# Side chains at the interface of a minibinder and an ArsR regulator

The target is a bacterial ArsR family transcriptional regulator.

Target sequence: MAIIQQVEQPIDIPSTKAYAHLFHTLGDPTRLAIVQHLASGEHRVRDLRQHMGLAQSTVSKHVSYLVECGLLTARIEGRSTWYSLADPALLRTLISATEKVLEATGKPARLGPHLHKSGVLPSTSESSAAATHLGGK

Starting binder sequence: NPEDEADKAEVDALMDRMEDLNDAAEKNPGSEEEKRLDREYQKVYERFAKIMLSLFERGEVDKVEFKFQINEFAPILRQ

Here is the predicted structure of the unmutated complex.
Amino acid sequence: MAIIQQVEQPIDIPSTKAYAHLFHTLGDPTRLAIVQHLASGEHRVRDLRQHMGLAQSTVSKHVSYLVECGLLTARIEGRSTWYSLADPALLRTLISATEKVLEATGKPARLGPHLHKSGVLPSTSESSAAATHLGGK
Amino acid sequence: NPEDEADKAEVDALMDRMEDLNDAAEKNPGSEEEKRLDREYQKVYERFAKIMLSLFERGEVDKVEFKFQINEFAPILRQ
């Protein structure tokens, strides 16, 4: 009887790249600040720029990456585009898990209060129908 | 590169101007002033798009940023 050599299952490269893309998008202090501002409500790029003291093109660039990744959604009203979190409840879940990791590694930290809603309804949807919000599946 | 920095600074100024023109046009719907402001917006957008394309071709702006900003500021058609 031949000895059957065990073969490790191959790493799913496309899935690994998808996770890396999401984490790289969130792995920027400016983009995390944008997310925190948008947790309090929708904003135009101009509004975010004023809050953050950054150039319009800089904020627009960061918003573009957050939109491309599926973390933000856009609503056009009149001549303005208003950006918001695509799925605030899913993002809060991710942030909560991240806080647990930070605590376990001895570096406890919390993002702004609108990403920490306790005693409030389980979710507040700002836009409907983005069924594949953060996963891209 | 000073040329790249000058172009990026002009892009910022053109974006600010486009936002100001949109704000002013929204205050005057259906008016001759709105039409005048929309014509000026078109001129500013054309300059903005030209510089953005140049920056993209030089590798100073990536495809995600370029496509987003071109579409973000594209003129909204109005009668």

All structures and binding outcomes described here are computed, not measured.

## The far end of helix 3

What happens when the binder receives F73M and P75V? Its Phe73 only grazes target Gln56, and its Pro75 has no lasting contact with the target.

Result: Predicted binding is stronger, and this becomes the working design. Met73 finds no steady partner, but Val75 rests against target Ile76. Binder Ala25, Glu26 and Arg78 lose interactions with target Arg79, the last a like-charge encounter. The new hydrophobic contact may help, though neither replacement is tested alone.

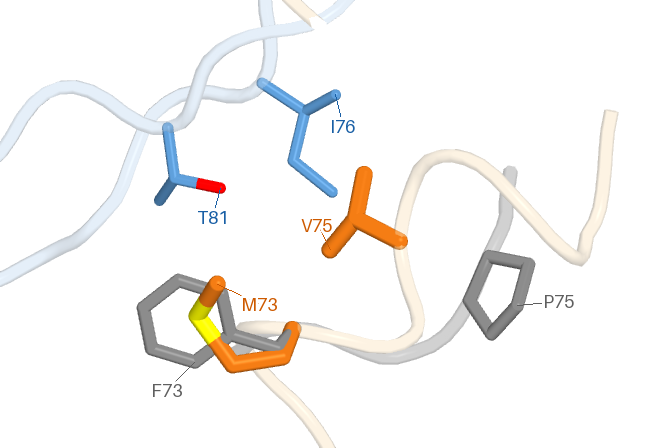
P75V and F73M near target Ile76 and Thr81, with the old binder overlaid on the new pose, old side chains gray, new ones orange and target residues blue. In every panel, a dashed line is a polar contact in that particular model; the text goes by what most predictions agree on, which may be fewer bonds.

## Helices 1 and 3 and the loop at position 62

Can M15Q fill the place of binder Met15, which lies in helix 1 against target Gln56 and Ser57?

Result: Predicted binding is weaker, so Met15 stays. Glutamine touches the same residues, but binder Gln69 loses its hydrogen bond to the backbone of target Ser57. A polar amide may be more costly to bury here than methionine.

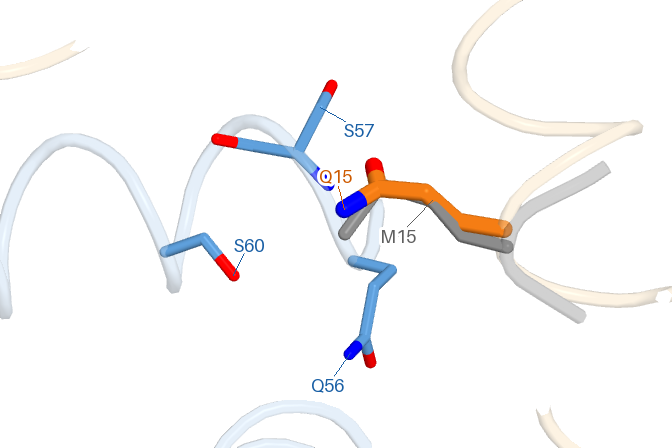
M15Q beside target Gln56, Ser57 and Ser60.

What about M15L together with F68T? Binder Met15 meets target Gln56 and Ser57, while binder Phe68, in helix 3, nestles among target Ser60, Val63, Ser64, Val67 and Tyr83.

Result: The pair makes predicted binding much weaker and is dropped. Of those target partners, Leu15 keeps only Ser57 and Thr68 only Ser64. A new salt bridge from binder Glu19 to target Arg46 does not compensate. Threonine is probably too small to cover the ring's patch, although leucine may share the blame.

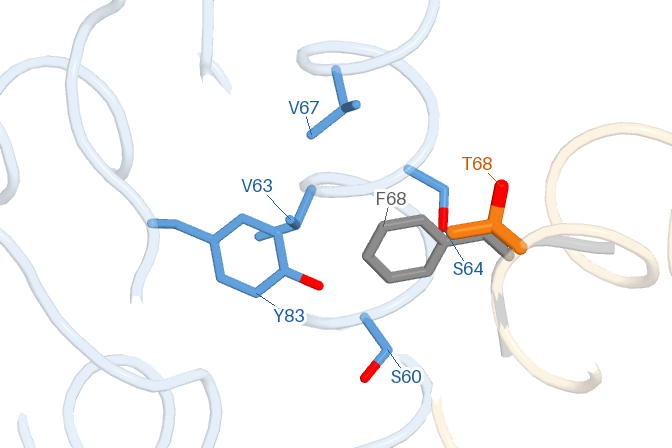
F68T among target Ser60, Val63, Ser64, Val67 and Tyr83.

How does a design with D62N and F68L fare? Binder Asp62, in a loop, leans on target Tyr65 and hydrogen-bonds to it, and binder Phe68 covers the patch just described.

Result: Predicted binding is much weaker, and neither replacement is kept. Asn62 retains the hydrogen bond without the packing, and Leu68 reaches only target Ser64. Hydrophobicity alone may be insufficient at position 68, though the loop change could also matter.

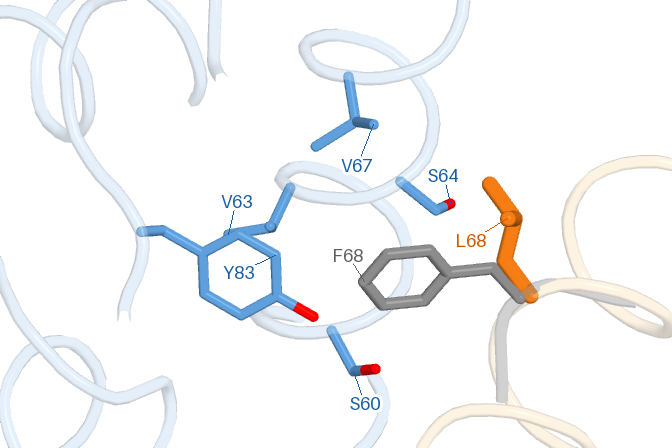
F68L with target Ser60, Val63, Ser64, Val67 and Tyr83.

What do D12H and N22Y do in helix 1? Binder Asp12 hydrogen-bonds to the side chain and backbone of target Ser57, while binder Asn22 lies against target Arg79 and hydrogen-bonds to it.

Result: The design is set aside, with much weaker predicted binding. His12 touches target Ser57 without hydrogen bonding, and Tyr22 turns to target Arg46 and Ser80. Contacts shift elsewhere too: binder Glu19 gains a salt bridge to target Arg49, while helix 3 loses contacts with target Ser60 and Val67. The bulky rings plausibly disrupt a close polar fit.

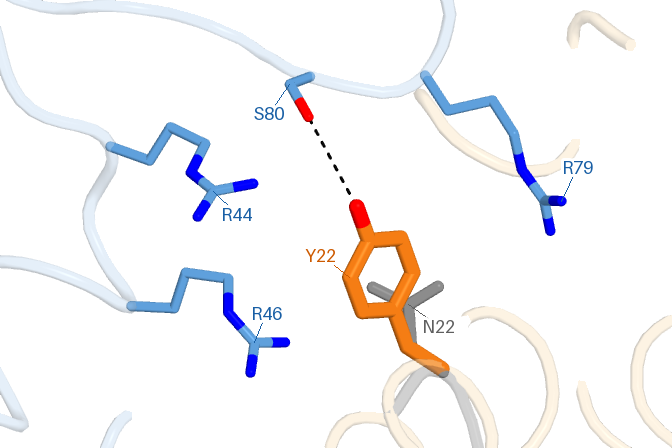
N22Y near target Arg44, Arg46, Arg79 and Ser80, with the old binder overlaid on the new pose.

What follows from D62I with Q69H? Binder Asp62 engages target Tyr65, and binder Gln69 touches target Ser60 while hydrogen-bonding to the backbone of target Ser57.

Result: Predicted binding is much weaker, leaving the working design unchanged. The variant cannot be placed reliably on the target, so there are no trustworthy contacts to explain the loss.

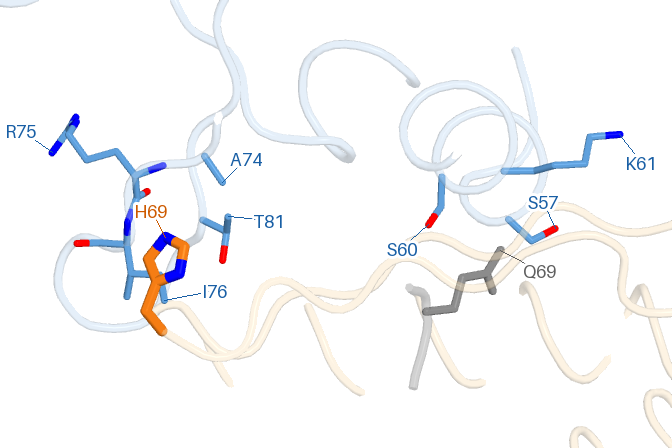
Q69H, with the variant overlaid on the earlier pose, near target residues including Ser57, Ser60 and Lys61.

Does E19N, which shortens and neutralizes a helix 1 side chain, make a difference? In the working design, Glu19 rests against target Gln56.

Result: Predicted binding is stronger, and E19N is carried forward. Asn19 sits against target Arg46. Binder Ala25 regains contact with target Arg79, while binder Asn22 loses a hydrogen bond to that residue's backbone. The shorter side chain may fit more comfortably, but the contacts offer no clear explanation.

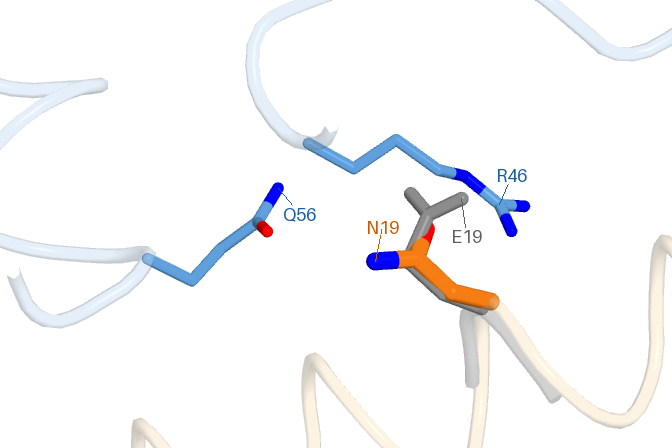
E19N beside target Arg46 and Gln56.

How do Q69M and I76G play out in helix 3? Binder Gln69 contacts target Ser60 and the backbone of target Ser57, and binder Ile76 leans on target Arg79.

Result: Both join the working design, as predicted binding is stronger. Met69 gives up the hydrogen bond and lies along target Ser57 and Ser60, while Gly76 hardly reaches target Arg79. Binder Phe68 and Val75 pick up contact with target Ser60 and Arg79, respectively. Binder Glu72 leaves target Tyr83, and binder Asn22 loses a hydrogen bond to target Arg79. Closer packing may outweigh the lost polar bonds, but the credit cannot be divided between the replacements.

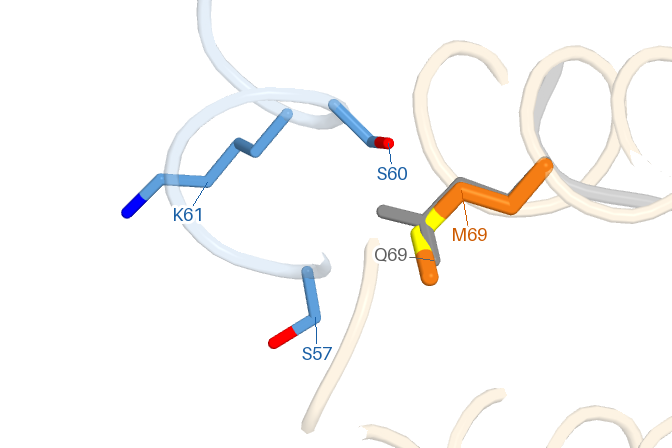
Q69M alongside target Ser57, Ser60 and Lys61.

## Along the target helix from Gln56 to Glu68

What does reversing a charge with D12K do? Binder Asp12 hydrogen-bonds to target Ser57 near the start of this helix.

Result: Predicted binding becomes much weaker, and Asp12 is retained. Lys12 touches target Ala55 instead, and new hydrogen bonds from binder Asn22 and Glu72 do not offset the loss. The first turn of a helix exposes backbone NH groups, so the likely problem is that lysine cannot accept their hydrogen bonds.

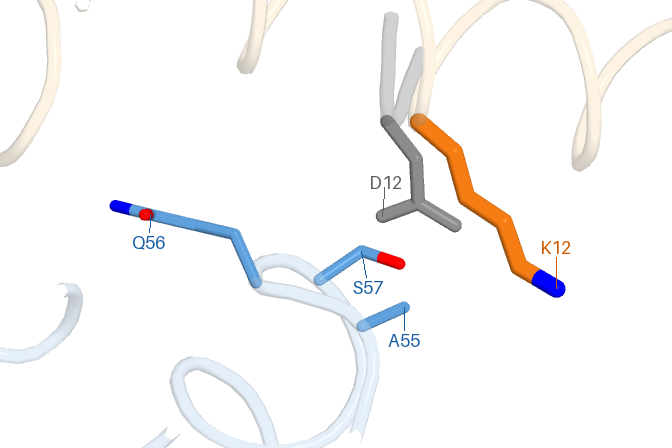
D12K near target Ala55, Gln56 and Ser57.

How does the larger ring of F68W suit the patch under binder Phe68, formed by target Ser60, Val63, Ser64, Val67 and Tyr83?

Result: Tryptophan gives weaker predicted binding and is not adopted. It contacts only target Ser64 and Val67, although binder Lys67 gains a salt bridge to target Glu68. With threonine and leucine also covering less of the patch, phenylalanine's particular shape seems to matter.

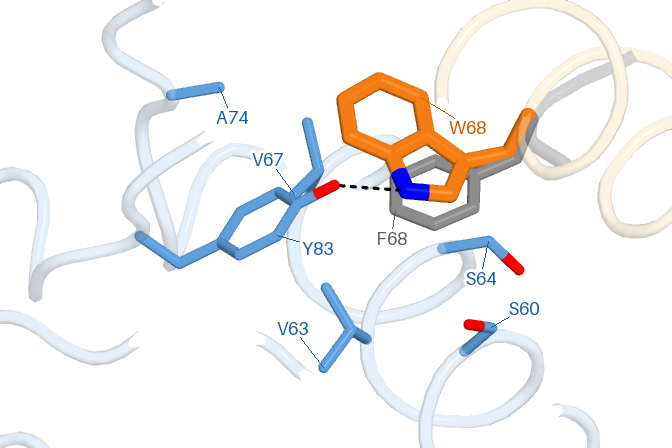
F68W among target Ser60, Val63, Ser64, Val67, Ala74 and Tyr83.

What if D12Y puts a neutral aromatic residue where binder Asp12 hydrogen-bonds to target Ser57?

Result: Predicted binding is much weaker, so the aspartate remains. Tyr12 hydrogen-bonds to target Arg49 and touches target Ala55, while binder Ala25 parts from target Arg79. A hydrogen bond elsewhere apparently cannot substitute for those at the start of the helix.

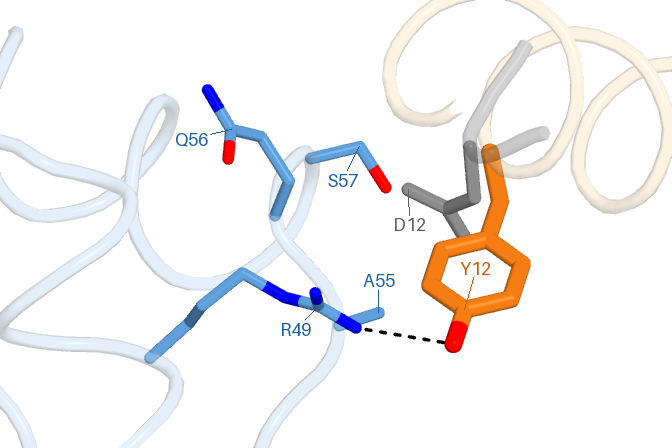
D12Y with target Arg49, Ala55, Gln56 and Ser57.

## Helix 1 and the target's arginines

What comes of combining V11F and N19R? Binder Val11 just brushes target Ser57. In the current working design, Asn19 lies against target Arg46 and also hydrogen-bonds to target Gln56.

Result: The combination is discarded, its predicted binding much weaker. Phe11 makes fuller contact with target Ser57. Arg19 still touches target Arg46, but loses the hydrogen bond and sits near target Arg49, while binder Arg78 approaches target Arg79. Repulsion between positive charges is a likely contributor, though Phe11 may also play a part.

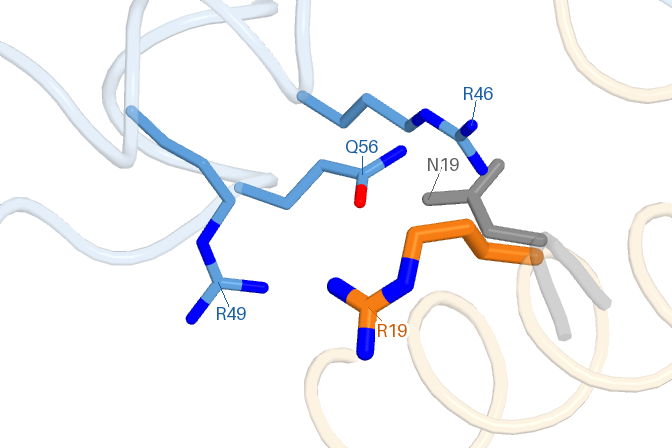
N19R near target Arg46, Arg49 and Gln56.

And V11H with N22Q? Binder Val11 skims target Ser57, and binder Asn22 rests on target Arg79.

Result: Predicted binding is weaker, and neither is carried forward. His11 remains at the margin. Gln22 keeps the packing and adds hydrogen bonds to target Arg46 and the backbone of target Arg79, and helix 3 gains contacts as well. These additions do not explain the outcome: a busier interface can still be predicted to bind less well.

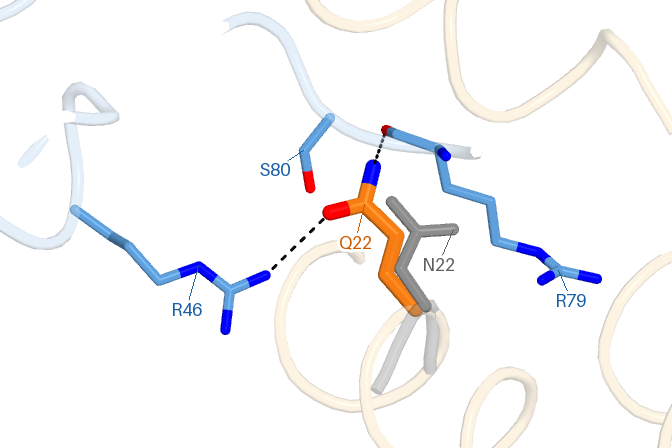
N22Q beside target Arg46, Arg79 and Ser80.

Can E26W put a tryptophan to use where binder Glu26 lies against target Arg79?

Result: Glu26 keeps its place, because predicted binding is weaker. Trp26 scarcely meets the arginine. Aromatic rings can stack on arginine, but here the replacement probably sacrifices packing and a complementary charge for little return.

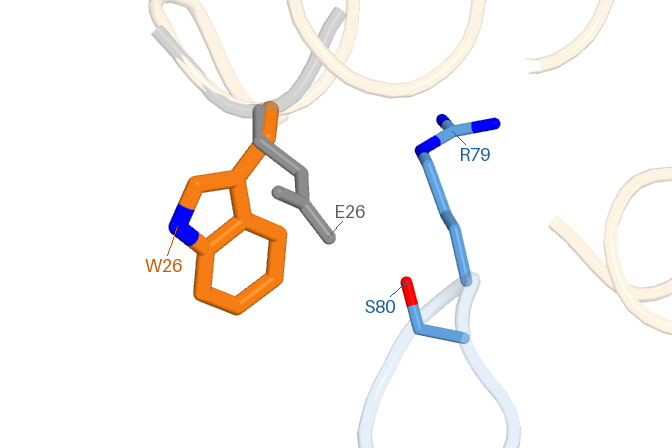
E26W next to target Arg79 and Ser80.

What changes with N19T, given that binder Asn19 touches target Arg46 and hydrogen-bonds to target Gln56?

Result: Predicted binding is about the same, and the working design keeps Asn19. Threonine reproduces both interactions, suggesting that either small, neutral, polar side chain can serve.

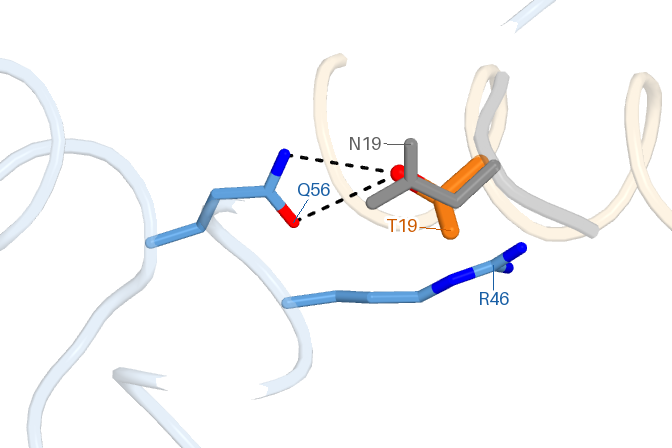
N19T with target Arg46 and Gln56.

What is the effect of trimming side chains with D12S and N22A? Binder Asp12 hydrogen-bonds to target Ser57, and binder Asn22 contacts target Arg79.

Result: Predicted binding is essentially unchanged, and the pair is not adopted. Ser12 hydrogen-bonds to the backbone of target Gln56 and Ser57, and Ala22 still touches target Arg79. Unlike histidine, lysine and tyrosine, serine preserves backbone bonding at position 12. That may matter more than negative charge, unless the replacements are masking each other's effects.

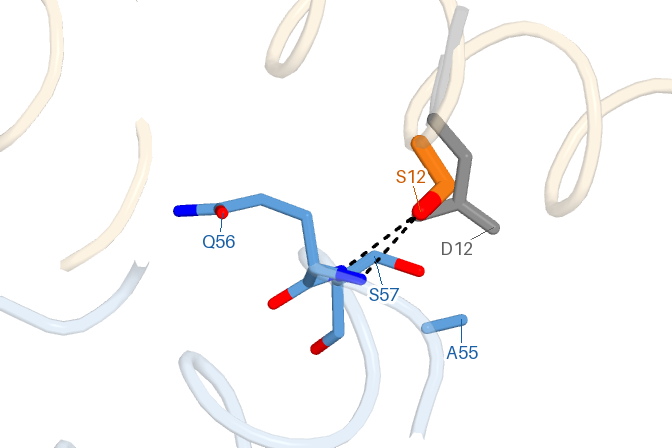
D12S near target Ala55, Gln56 and Ser57.

## Around the edges of the interface

What happens when N19E and V75P restore the starting residues? Binder Asn19 engages target Arg46 and Gln56, and binder Val75 sits against target Ile76 and Arg79.

Result: The reversal yields weaker predicted binding, so Asn19 and Val75 stay. Glu19 makes the same contacts as asparagine, but Pro75 has no steady partner, while binder Asn22 and Arg78 gain hydrogen bonds to target Arg79. Lost valine packing is a plausible cause, and the earlier E19N result suggests that glutamate contributes too.

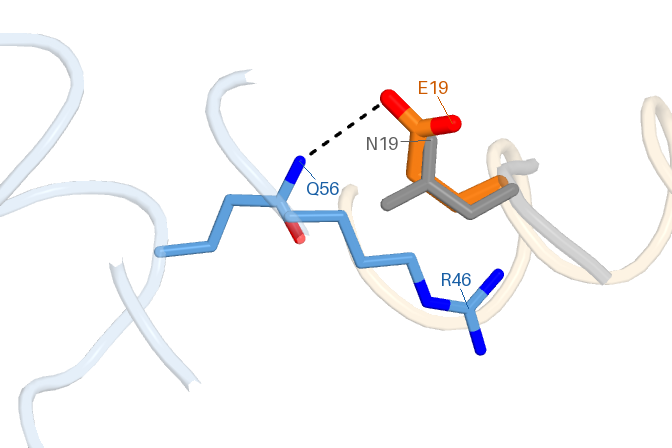
N19E beside target Arg46 and Gln56.

How does the binder respond to D62M and E65G? Its loop residue Asp62 touches and hydrogen-bonds to target Tyr65, and its Glu65, in helix 3, lies against target Lys61.

Result: Predicted binding is much weaker, and both are left out. Met62 only brushes target Tyr65, and Gly65 hardly reaches target Ser64, though binder Glu72 gains contact with target Val45. This edge probably loosens as the old contacts disappear, and glycine may also destabilize the helix.

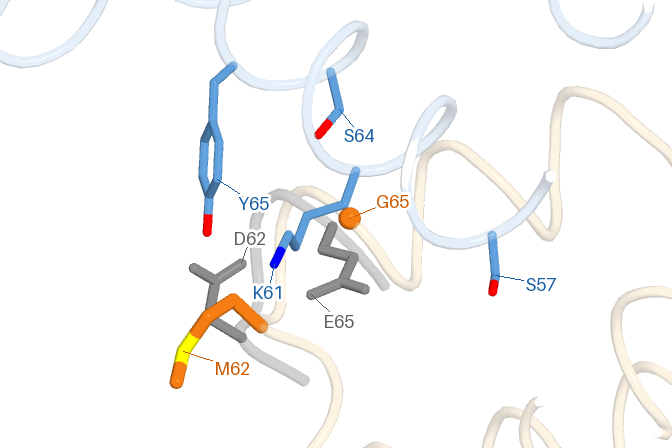
E65G and D62M near target Ser57, Lys61, Ser64 and Tyr65.

## The interface as a whole

The best design overall carries E19N, Q69M, F73M, P75V and I76G. Its predicted binding is much stronger than that of the starting binder, and its interface is modelled with confidence.

Final binder sequence: NPEDEADKAEVDALMDRMNDLNDAAEKNPGSEEEKRLDREYQKVYERFAKIMLSLFERGEVDKVEFKFMINEMAVGLRQ

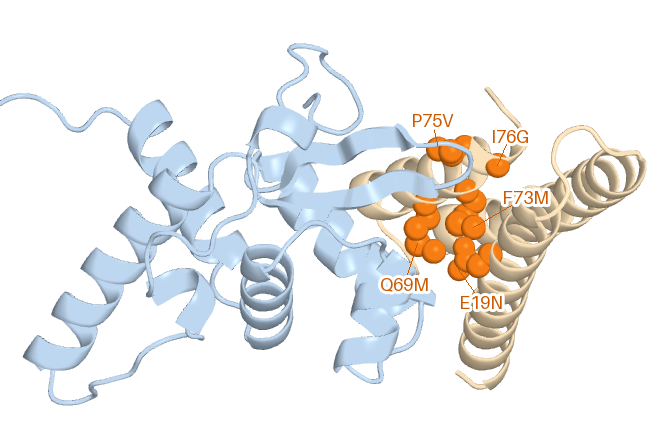
The final complex, with the target pale blue, the binder pale orange and side chains that differ from the start as orange spheres.

The predictions favor a short hydrogen-bond acceptor at binder position 12, facing the backbone of target Ser57, and phenylalanine at position 68, over target Val63, Val67 and Tyr83. Around these, they favor methionine at binder position 15 and a small, neutral, polar residue at 19. Binder Met69 and Val75 supply nonpolar packing, though each arrived with another replacement.

The favored design also keeps an acidic rim. Binder Asp16 and Asp23 pair with target Arg49 and Arg46, respectively, and binder Glu26, Glu34 and Asp38 surround target Arg79. Binder Asp62 is sensible to retain against target Tyr65, although it is never replaced alone.

The predictions argue against long or bulky residues at binder position 12, glutamine at 15, and tryptophan at 26 or 68. With less certainty, since the evidence comes from paired replacements, they also discourage smaller side chains at 68, larger ones at 22, glycine at 65 and a positive charge at 19, beside the target's arginines.